User: What surface of the target does this minibinder cover? The target is a putative transposase from the TACK group, possibly just one domain of it.

Target: MRRKDMEREYNNLAIDVGKRKCRAAVKDSDGNILDEFFFANDLDGRTRLVEAAHKYYPCRAVLESTGNMWIKVHDALEESGIDTKVAHPYKTRIIAEARIKSDKLDARILADLLRADLIYGSYVPPKEFREKRGRL

Starting binder: MTLEEIDRMTQAQKVEAAGRFLRRLHNGEPGAAEAERLLVEIARRSPVSPPTWLQDAERWLARNQ

Computed backbone of the complex, before any changes:
């Protein structure tokens, strides 16, 4: 029995955070699509996202940062115990084009980058400095 | 810069070139679109993982502002 065949493999959840709705894709370590769905960036939608992340346990996540719409999605996953990265928008695009030959950066491509350890992460500030509605 | 010039670069030269291109992107300097395209071509030719390589380029840029 080979040790590397016994190592835990993560399912890879990627989220494209949009203005009206978010798109999620889940890929296994071999790149097979296990699930795809849309969710609204509200409490119910984020609850369904967290449930999906745990349905596909063990799971790690990545989302693309645009403005401040990522914060609630990131925090929901983080608070539920899912290792979550925020992808740098243009550096991640450079990597996607170079290694996957895709000029798009959608949820499926983000999942491919995550499973290949090719995500260039953006800094996620301490929780106290993340944007809150109606403050600062 | 040509693709043949990129093919002749050492890894250190690729990191320096990447840092200069990243500066153009960060600052919105003329040639930013070309800088992005050339970054892709360097990344395709680098044996080092692109996230690691880009991190090295950012470090070079920080030292050579």
């Amino acid at each position: 029995m080979r040790r590397k065949d016994m190592e835990r493999e993560y399912n890879n959840l990627a989220i494209d955070v949009g203005k009206r709705k978010c798109r999620a894709a889940v890929k296994d370590s071999d790149g097979n699509i296990l699930d795809e769905f849309f969710f609204a960036n509200d409490l119910d939608g984020r609850t369904r996202l967290v449930e999906a992340a745990h349905k596909y346990y063990p799971c790690r996540a990545v989302l693309e940062s645009t403005g401040n719409m990522w914060i609630k999605v990131h925090d929901a996953l983080e608070e539920s115990g899912i290792d979550t990265k925020v992808a740098h928008p243009y550096k991640t695009r450079i990597i996607a084009e170079a290694r996957i030959k895709s000029d798009k950066l959608d949820a499926r491509i983000l999942a491919d980058l995550l499973r290949a350890d090719l995500i260039y992460g953006s800094y996620v500030p301490p929780k106290e400095f993340r944007e809150k509605r109606g403050r600062l | 810069m040509t693709l043949e010039e990129i093919d002749r670069m050492t890894q250190a030269q690729k990191v320096e070139a990447a840092g200069r291109f990243l500066r153009r992107l960060h600052n919105g300097e003329p040639g930013a679109a070309e800088a992005e395209r050339l970054l892709v071509e360097i990344a395709r030719r680098s044996p080092v993982s692109p996230p690691t390589w880009l991190q090295d380029a950012e470090r070079w840029l920080a030292r050579n502002q």

Model: It covers a helical stretch, Tyr90 to Arg99, and nearby loop residues Leu118 and Tyr120. Greasy Ile94 and Ile95 lie amid charged Lys91, Arg93 and Glu97. Below, residues numbered 90 and up are the target's, and lower numbers are the binder's. All structures and binding outcomes here are computed, not measured.

User: What does leucine in place of Pro51 do? That proline, in binder helix 4, rests on target Ile95 and Leu118.

Model: Predicted affinity is far higher, making this the best design so far. Leu51 keeps both contacts and reaches Tyr120, while binder Leu22 now meets Lys91 and Gln55 meets Tyr120. The longer side chain probably fills this hydrophobic patch better.

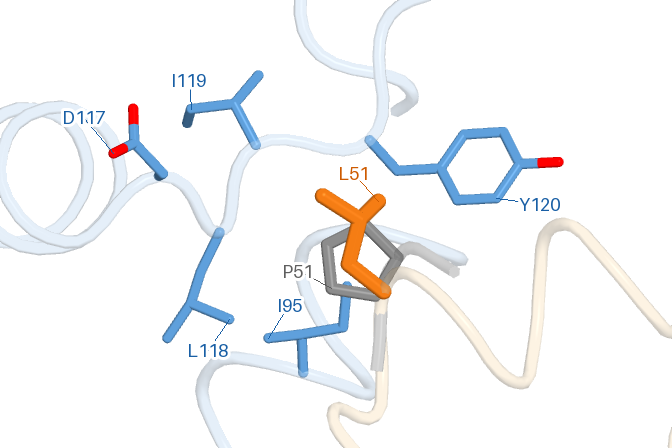
Leucine in place of Pro51 near Ile95, Leu118 and Tyr120, with the old side chain gray, the new one orange and target residues blue. The close-ups each come from a single predicted structure, whose polar contacts are dashed; some don't hold up in repeat predictions, and the text doesn't count them.

User: Building on that, what about leucine in place of Trp53 and aspartate in place of Glu58? In helix 4, Trp53 has no lasting target contact, and Glu58 forms a salt bridge with Lys91.

Model: The mutant scores above its parent, so both mutations join the best design so far. Asp58 keeps the bridge and adds a hydrogen bond to Tyr120, and binder Pro50 trades Arg99 for Ala98. Leu53 makes no steady contact. The new bond may explain the gain, but neither mutation is tested alone.

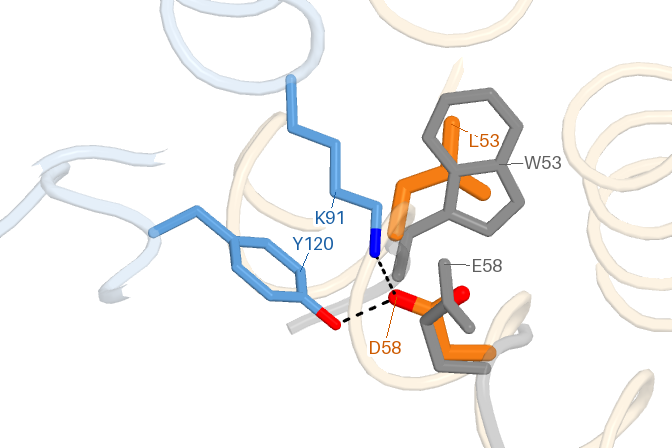
Aspartate in place of Glu58 and leucine in place of Trp53, with Lys91 and Tyr120.

User: And tryptophan in place of Gln55, which lies against Tyr120?

Model: It is expected to hurt, so Gln55 stays. Trp55 touches the same tyrosine and gains no partner; the contacts don't explain the drop.

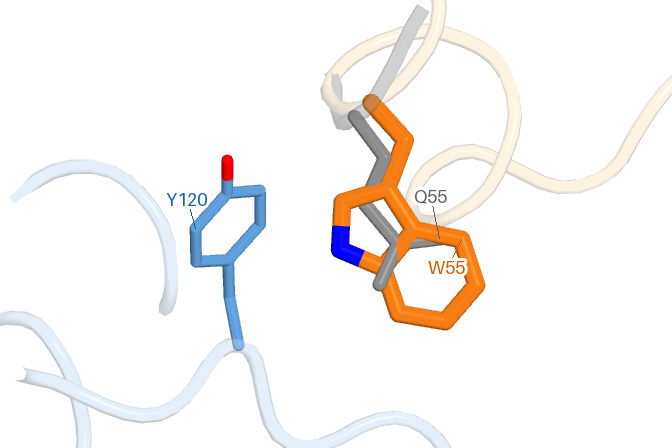
Tryptophan in place of Gln55, beside Tyr120.

User: Arg44, in helix 3, touches Ala98 and hydrogen-bonds to the backbone of Glu97. What about glutamate in place of Arg44, with tryptophan in place of Leu51 on its hydrophobic patch?

Model: This mutant is far inferior by the score. Glu44 swaps the backbone bond for a salt bridge with Lys101. Trp51 keeps leucine's partners and bonds to the Ile119 backbone, but Gln55 loses Tyr120. Either the lost arginine bond or the bulky ring could be responsible.

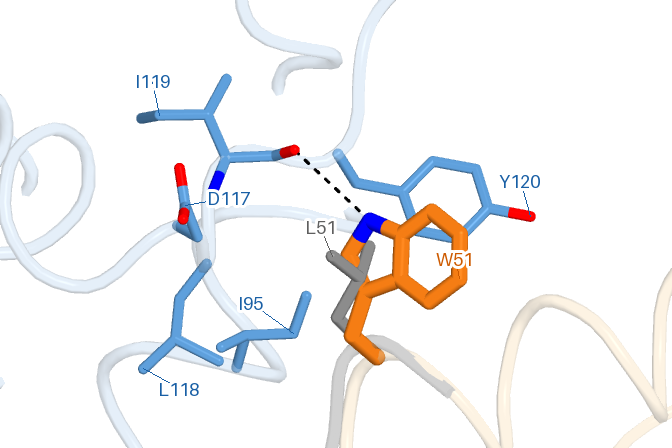
Tryptophan in place of Leu51, with Ile95, Leu118, Ile119 and Tyr120.

User: Suppose glutamate in place of Arg44 comes with valine in place of Pro50, which sits on Ile95 and Ala98?

Model: Predicted affinity is much lower than for the best design so far. Val50 keeps proline's contacts, while Glu44 again exchanges the Glu97 bond for Lys101. That points toward position 44 without clearing the valine.

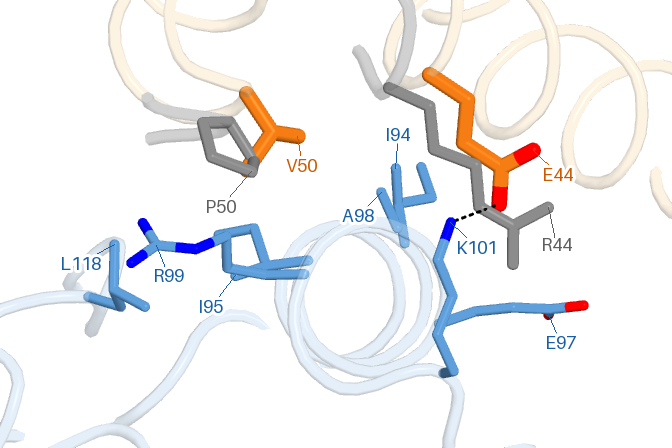
Valine in place of Pro50 and glutamate in place of Arg44, near Ile95, Glu97, Ala98 and Lys101.

User: How about lysine in place of Leu51 and glutamate in place of Leu54? Both leucines touch Ile95 and Tyr120, and Leu54 also reaches Lys91 and Ile94.

Model: The pair is expected to hurt badly, and no reliable binding arrangement emerges. Burying charges against a greasy surface is probably too costly.

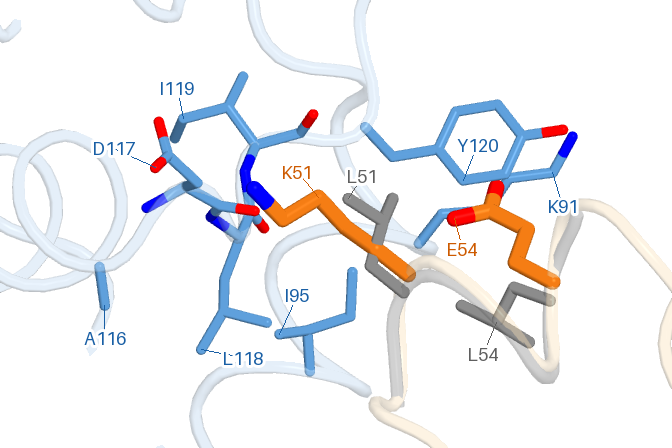
Lysine in place of Leu51 and glutamate in place of Leu54, laid onto the earlier pose near Lys91, Ile95, Leu118 and Tyr120.

User: What about just serine in place of Arg44, the residue bonded to Glu97's backbone?

Model: It scores far below the best design so far. Ser44 touches Ala98 and Lys101, and binder Val40 and Glu41 also meet Lys101. However, the backbone bond disappears, both central leucines lose Tyr120, and Leu51 loses Leu118. Arginine may anchor the binder so that helix 4 sits properly.

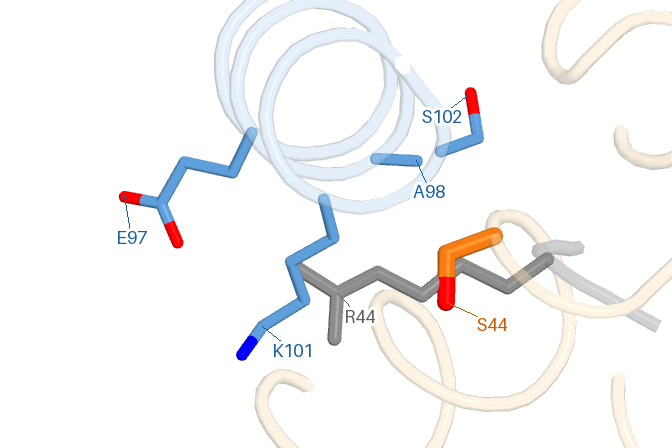
Serine in place of Arg44, with Glu97, Ala98 and Lys101.

User: And something larger against Glu97 and Ala98, tyrosine in place of Arg44?

Model: Predicted affinity is far lower. Tyr44 touches only Lys101, and binder Glu36 ends up near the like-charged Glu97. Bulk seems no substitute for arginine's hydrogen bond and positive charge.

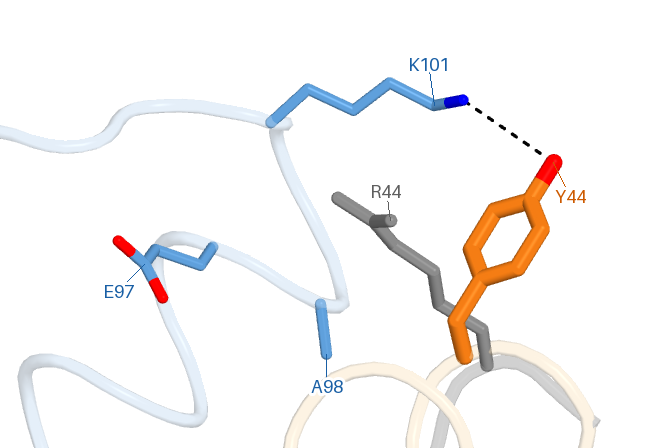
Tyrosine in place of Arg44, with Glu97, Ala98 and Lys101.

User: Leu25, in helix 2, leans on Tyr90. What follows from glutamine in place of Leu25, plus phenylalanine in place of Pro50 over Ile95 and Ala98?

Model: The mutant is greatly inferior by the score, and its placement is uncertain. Glutamine may suit the aromatic ring poorly, or phenylalanine may crowd proline's spot; the effects can't be separated.

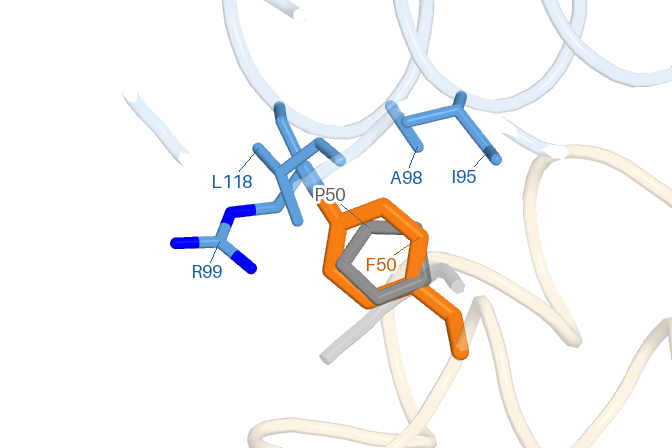
Phenylalanine in place of Pro50, near Ile95, Ala98, Arg99 and Leu118.

User: Glu36, in helix 3, forms a salt bridge with Arg93 and touches Ile94. What about leucine in place of Glu36, with tryptophan in place of Asp58, the partner of Lys91 and Tyr120?

Model: Together they score far below the best design so far, with no trustworthy pose. Removing the acidic partners of two positive target residues is a plausible cause.

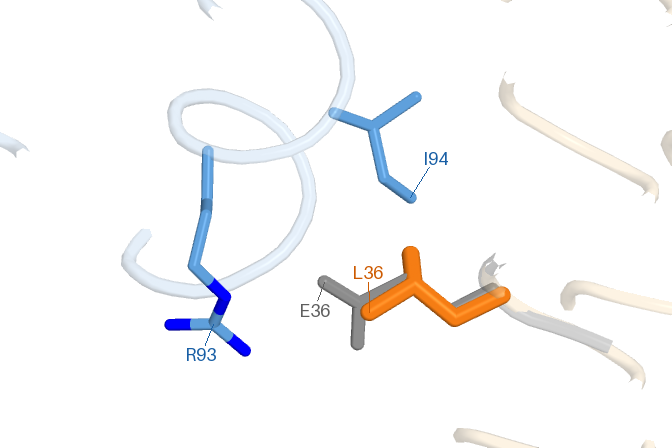
Leucine in place of Glu36, laid onto the earlier pose beside Arg93 and Ile94.

User: What if leucine in place of Glu36, next to Arg93 and Ile94, is the only mutation?

Model: Even alone, it is expected to hurt greatly, and the model again cannot place the binder with confidence. Leucine could suit Ile94 but cannot pair with Arg93, suggesting that the charge matters.

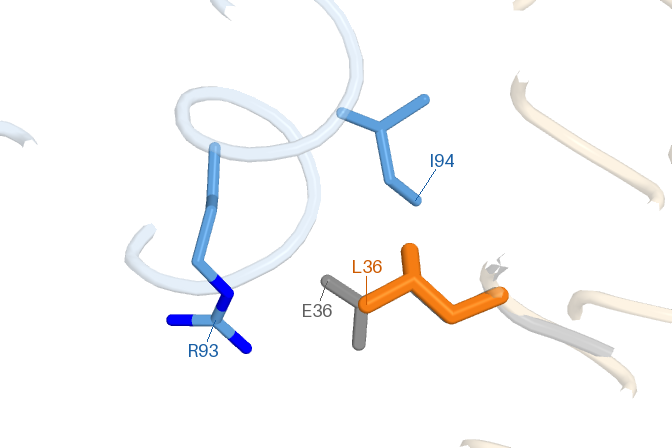
Leucine in place of Glu36 as a single mutation, laid onto the earlier pose by Arg93 and Ile94.

User: How do methionine in place of Leu25 and tyrosine in place of Glu36 fare, given the old contacts with Tyr90 and with Arg93 and Ile94?

Model: Predicted affinity is much lower. The binder shifts: Met25 leaves Tyr90 and only grazes Ile94, Tyr36 touches Ile94 without the salt bridge, and Val40 loses Ala98. This fits a role for Glu36 in positioning, though methionine may contribute.

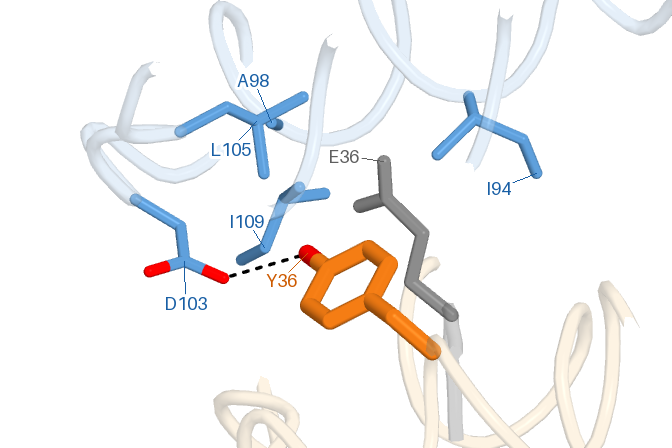
Tyrosine in place of Glu36, with the old binder laid onto the new pose, near Ile94, Ala98, Leu105 and Ile109.

User: And lysine in place of Val40, which contacts Ile94, Glu97 and Ala98 from helix 3?

Model: It scores far below the best design so far. Lys40 gains a salt bridge with Glu97 but loses Ala98, and Glu36 comes off Ile94. The ion pair apparently cannot repay the loss of compact packing.

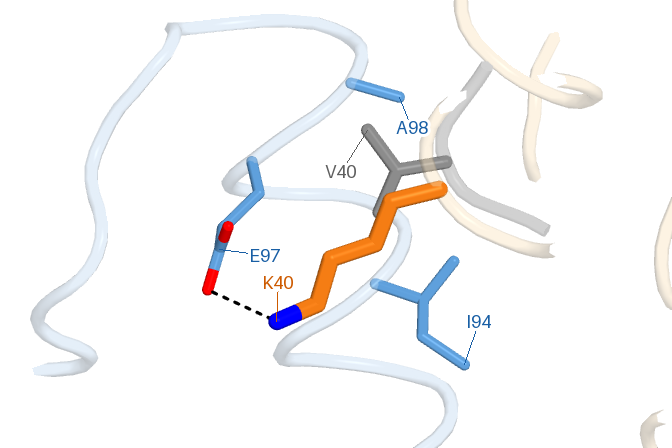
Lysine in place of Val40, with Ile94, Glu97 and Ala98.

User: What about glutamate in place of Arg44, by Glu97 and Ala98, combined with methionine in place of Gln55, by Tyr120?

Model: That mutant is far inferior by the score. Met55 retains Tyr120, while Glu44 bridges to Lys101 and lacks the backbone bond. Glutamate is never tested alone, but its recurring pattern makes it the likelier cause.

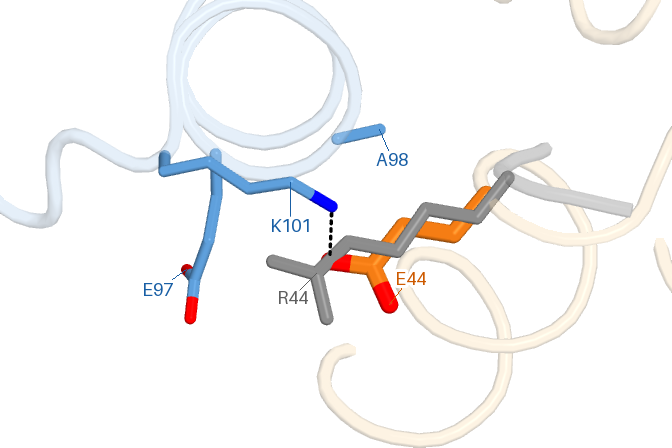
Glutamate in place of Arg44, with Glu97, Ala98 and Lys101.

User: Leu22, in helix 2, touches Lys91. What happens with valine in place of Leu22, and phenylalanine in place of Glu36, Arg93's partner?

Model: The combination is expected to hurt severely, and no dependable pose appears. Losing the Arg93 bridge may suffice, so valine's effect remains unknown.

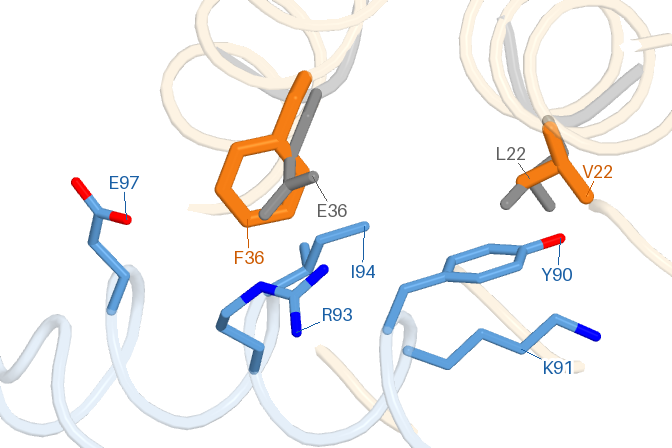
Phenylalanine in place of Glu36 and valine in place of Leu22, laid onto the earlier pose near Lys91, Arg93 and Ile94.

User: And alanine in place of Leu54, which spans Lys91, Ile94, Ile95 and Tyr120?

Model: Predicted affinity is far lower, and the binder's position becomes unclear. A methyl group probably leaves a hole at the center of the interface.

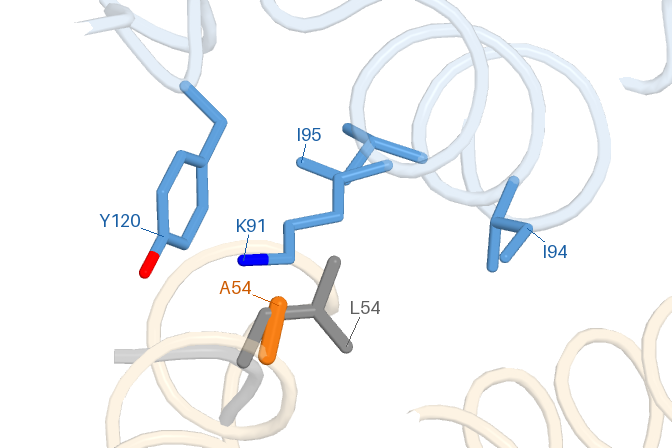
Alanine in place of Leu54, with Lys91, Ile94, Ile95 and Tyr120.

User: What about isoleucine in place of His26, which now just brushes Tyr90, and valine in place of Leu51, against Ile95, Leu118 and Tyr120?

Model: This scores below the best design so far. Ile26 is equally marginal, while Val51 holds only Leu118, and Pro50 loses Ala98. Valine's shorter reach is the likelier, though unproven, cause.

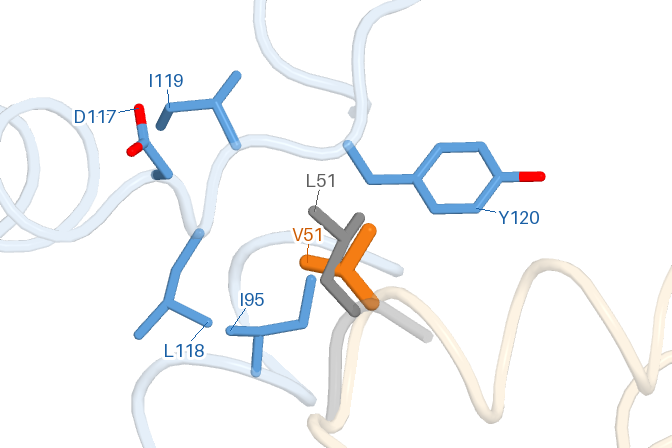
Valine in place of Leu51, with Ile95, Leu118 and Tyr120.

User: How about alanine in place of Val40 and histidine in place of Arg44? Both old residues touch Glu97 and Ala98, and valine also touches Ile94.

Model: The mutant is inferior by the score, though less so than others at position 44. Ala40 loses Ile94. His44 bonds to the backbone of Ala98 instead of Glu97 and touches Lys101, while Glu41 bridges to Lys101 and Pro50 regains Arg99. Keeping a backbone bond may soften the loss.

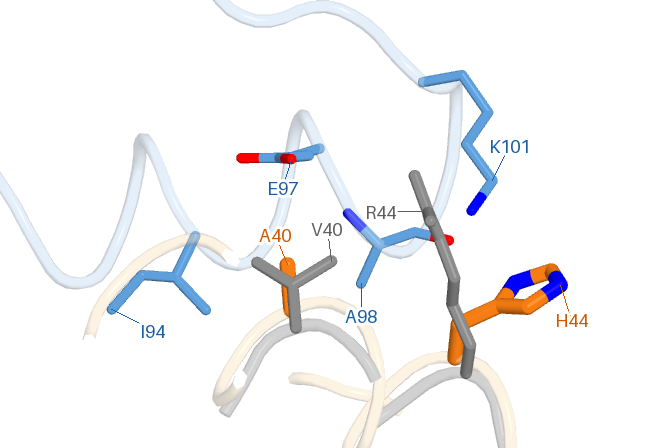
Alanine in place of Val40 and histidine in place of Arg44, with Ile94, Glu97, Ala98 and Lys101.

User: Which design comes out best overall?

Model: The one with leucine in place of Pro51, leucine in place of Trp53 and aspartate in place of Glu58. It scores far above the start, and its interface is confidently predicted.

Final binder: MTLEEIDRMTQAQKVEAAGRFLRRLHNGEPGAAEAERLLVEIARRSPVSPLTLLQDADRWLARNQ

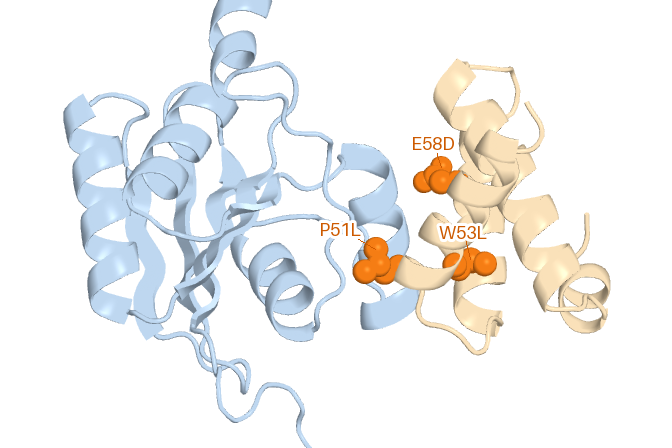
The final complex, with the target pale blue, the binder pale orange and side chains that differ from the start as orange spheres.

User: So what does this target want from a binder?

Model: The predictions favor a hydrophobic center, with leucines at binder positions 51 and 54 covering target Ile94, Ile95, Leu118 and Tyr120, and compact Val40 over Ile94 and Ala98. Around it they favor polar anchors: Glu36 for Arg93, Arg44 for the Glu97 backbone, and Asp58 for Lys91 and Tyr120. Leu22, Leu25 and Pro50 add packing, though none is tested alone.

They disfavor shrinking or charging the central side chains, putting tryptophan at 55, and replacing Glu36 or Arg44. New salt bridges to Glu97 or Lys101 never make up for the accompanying losses in these models.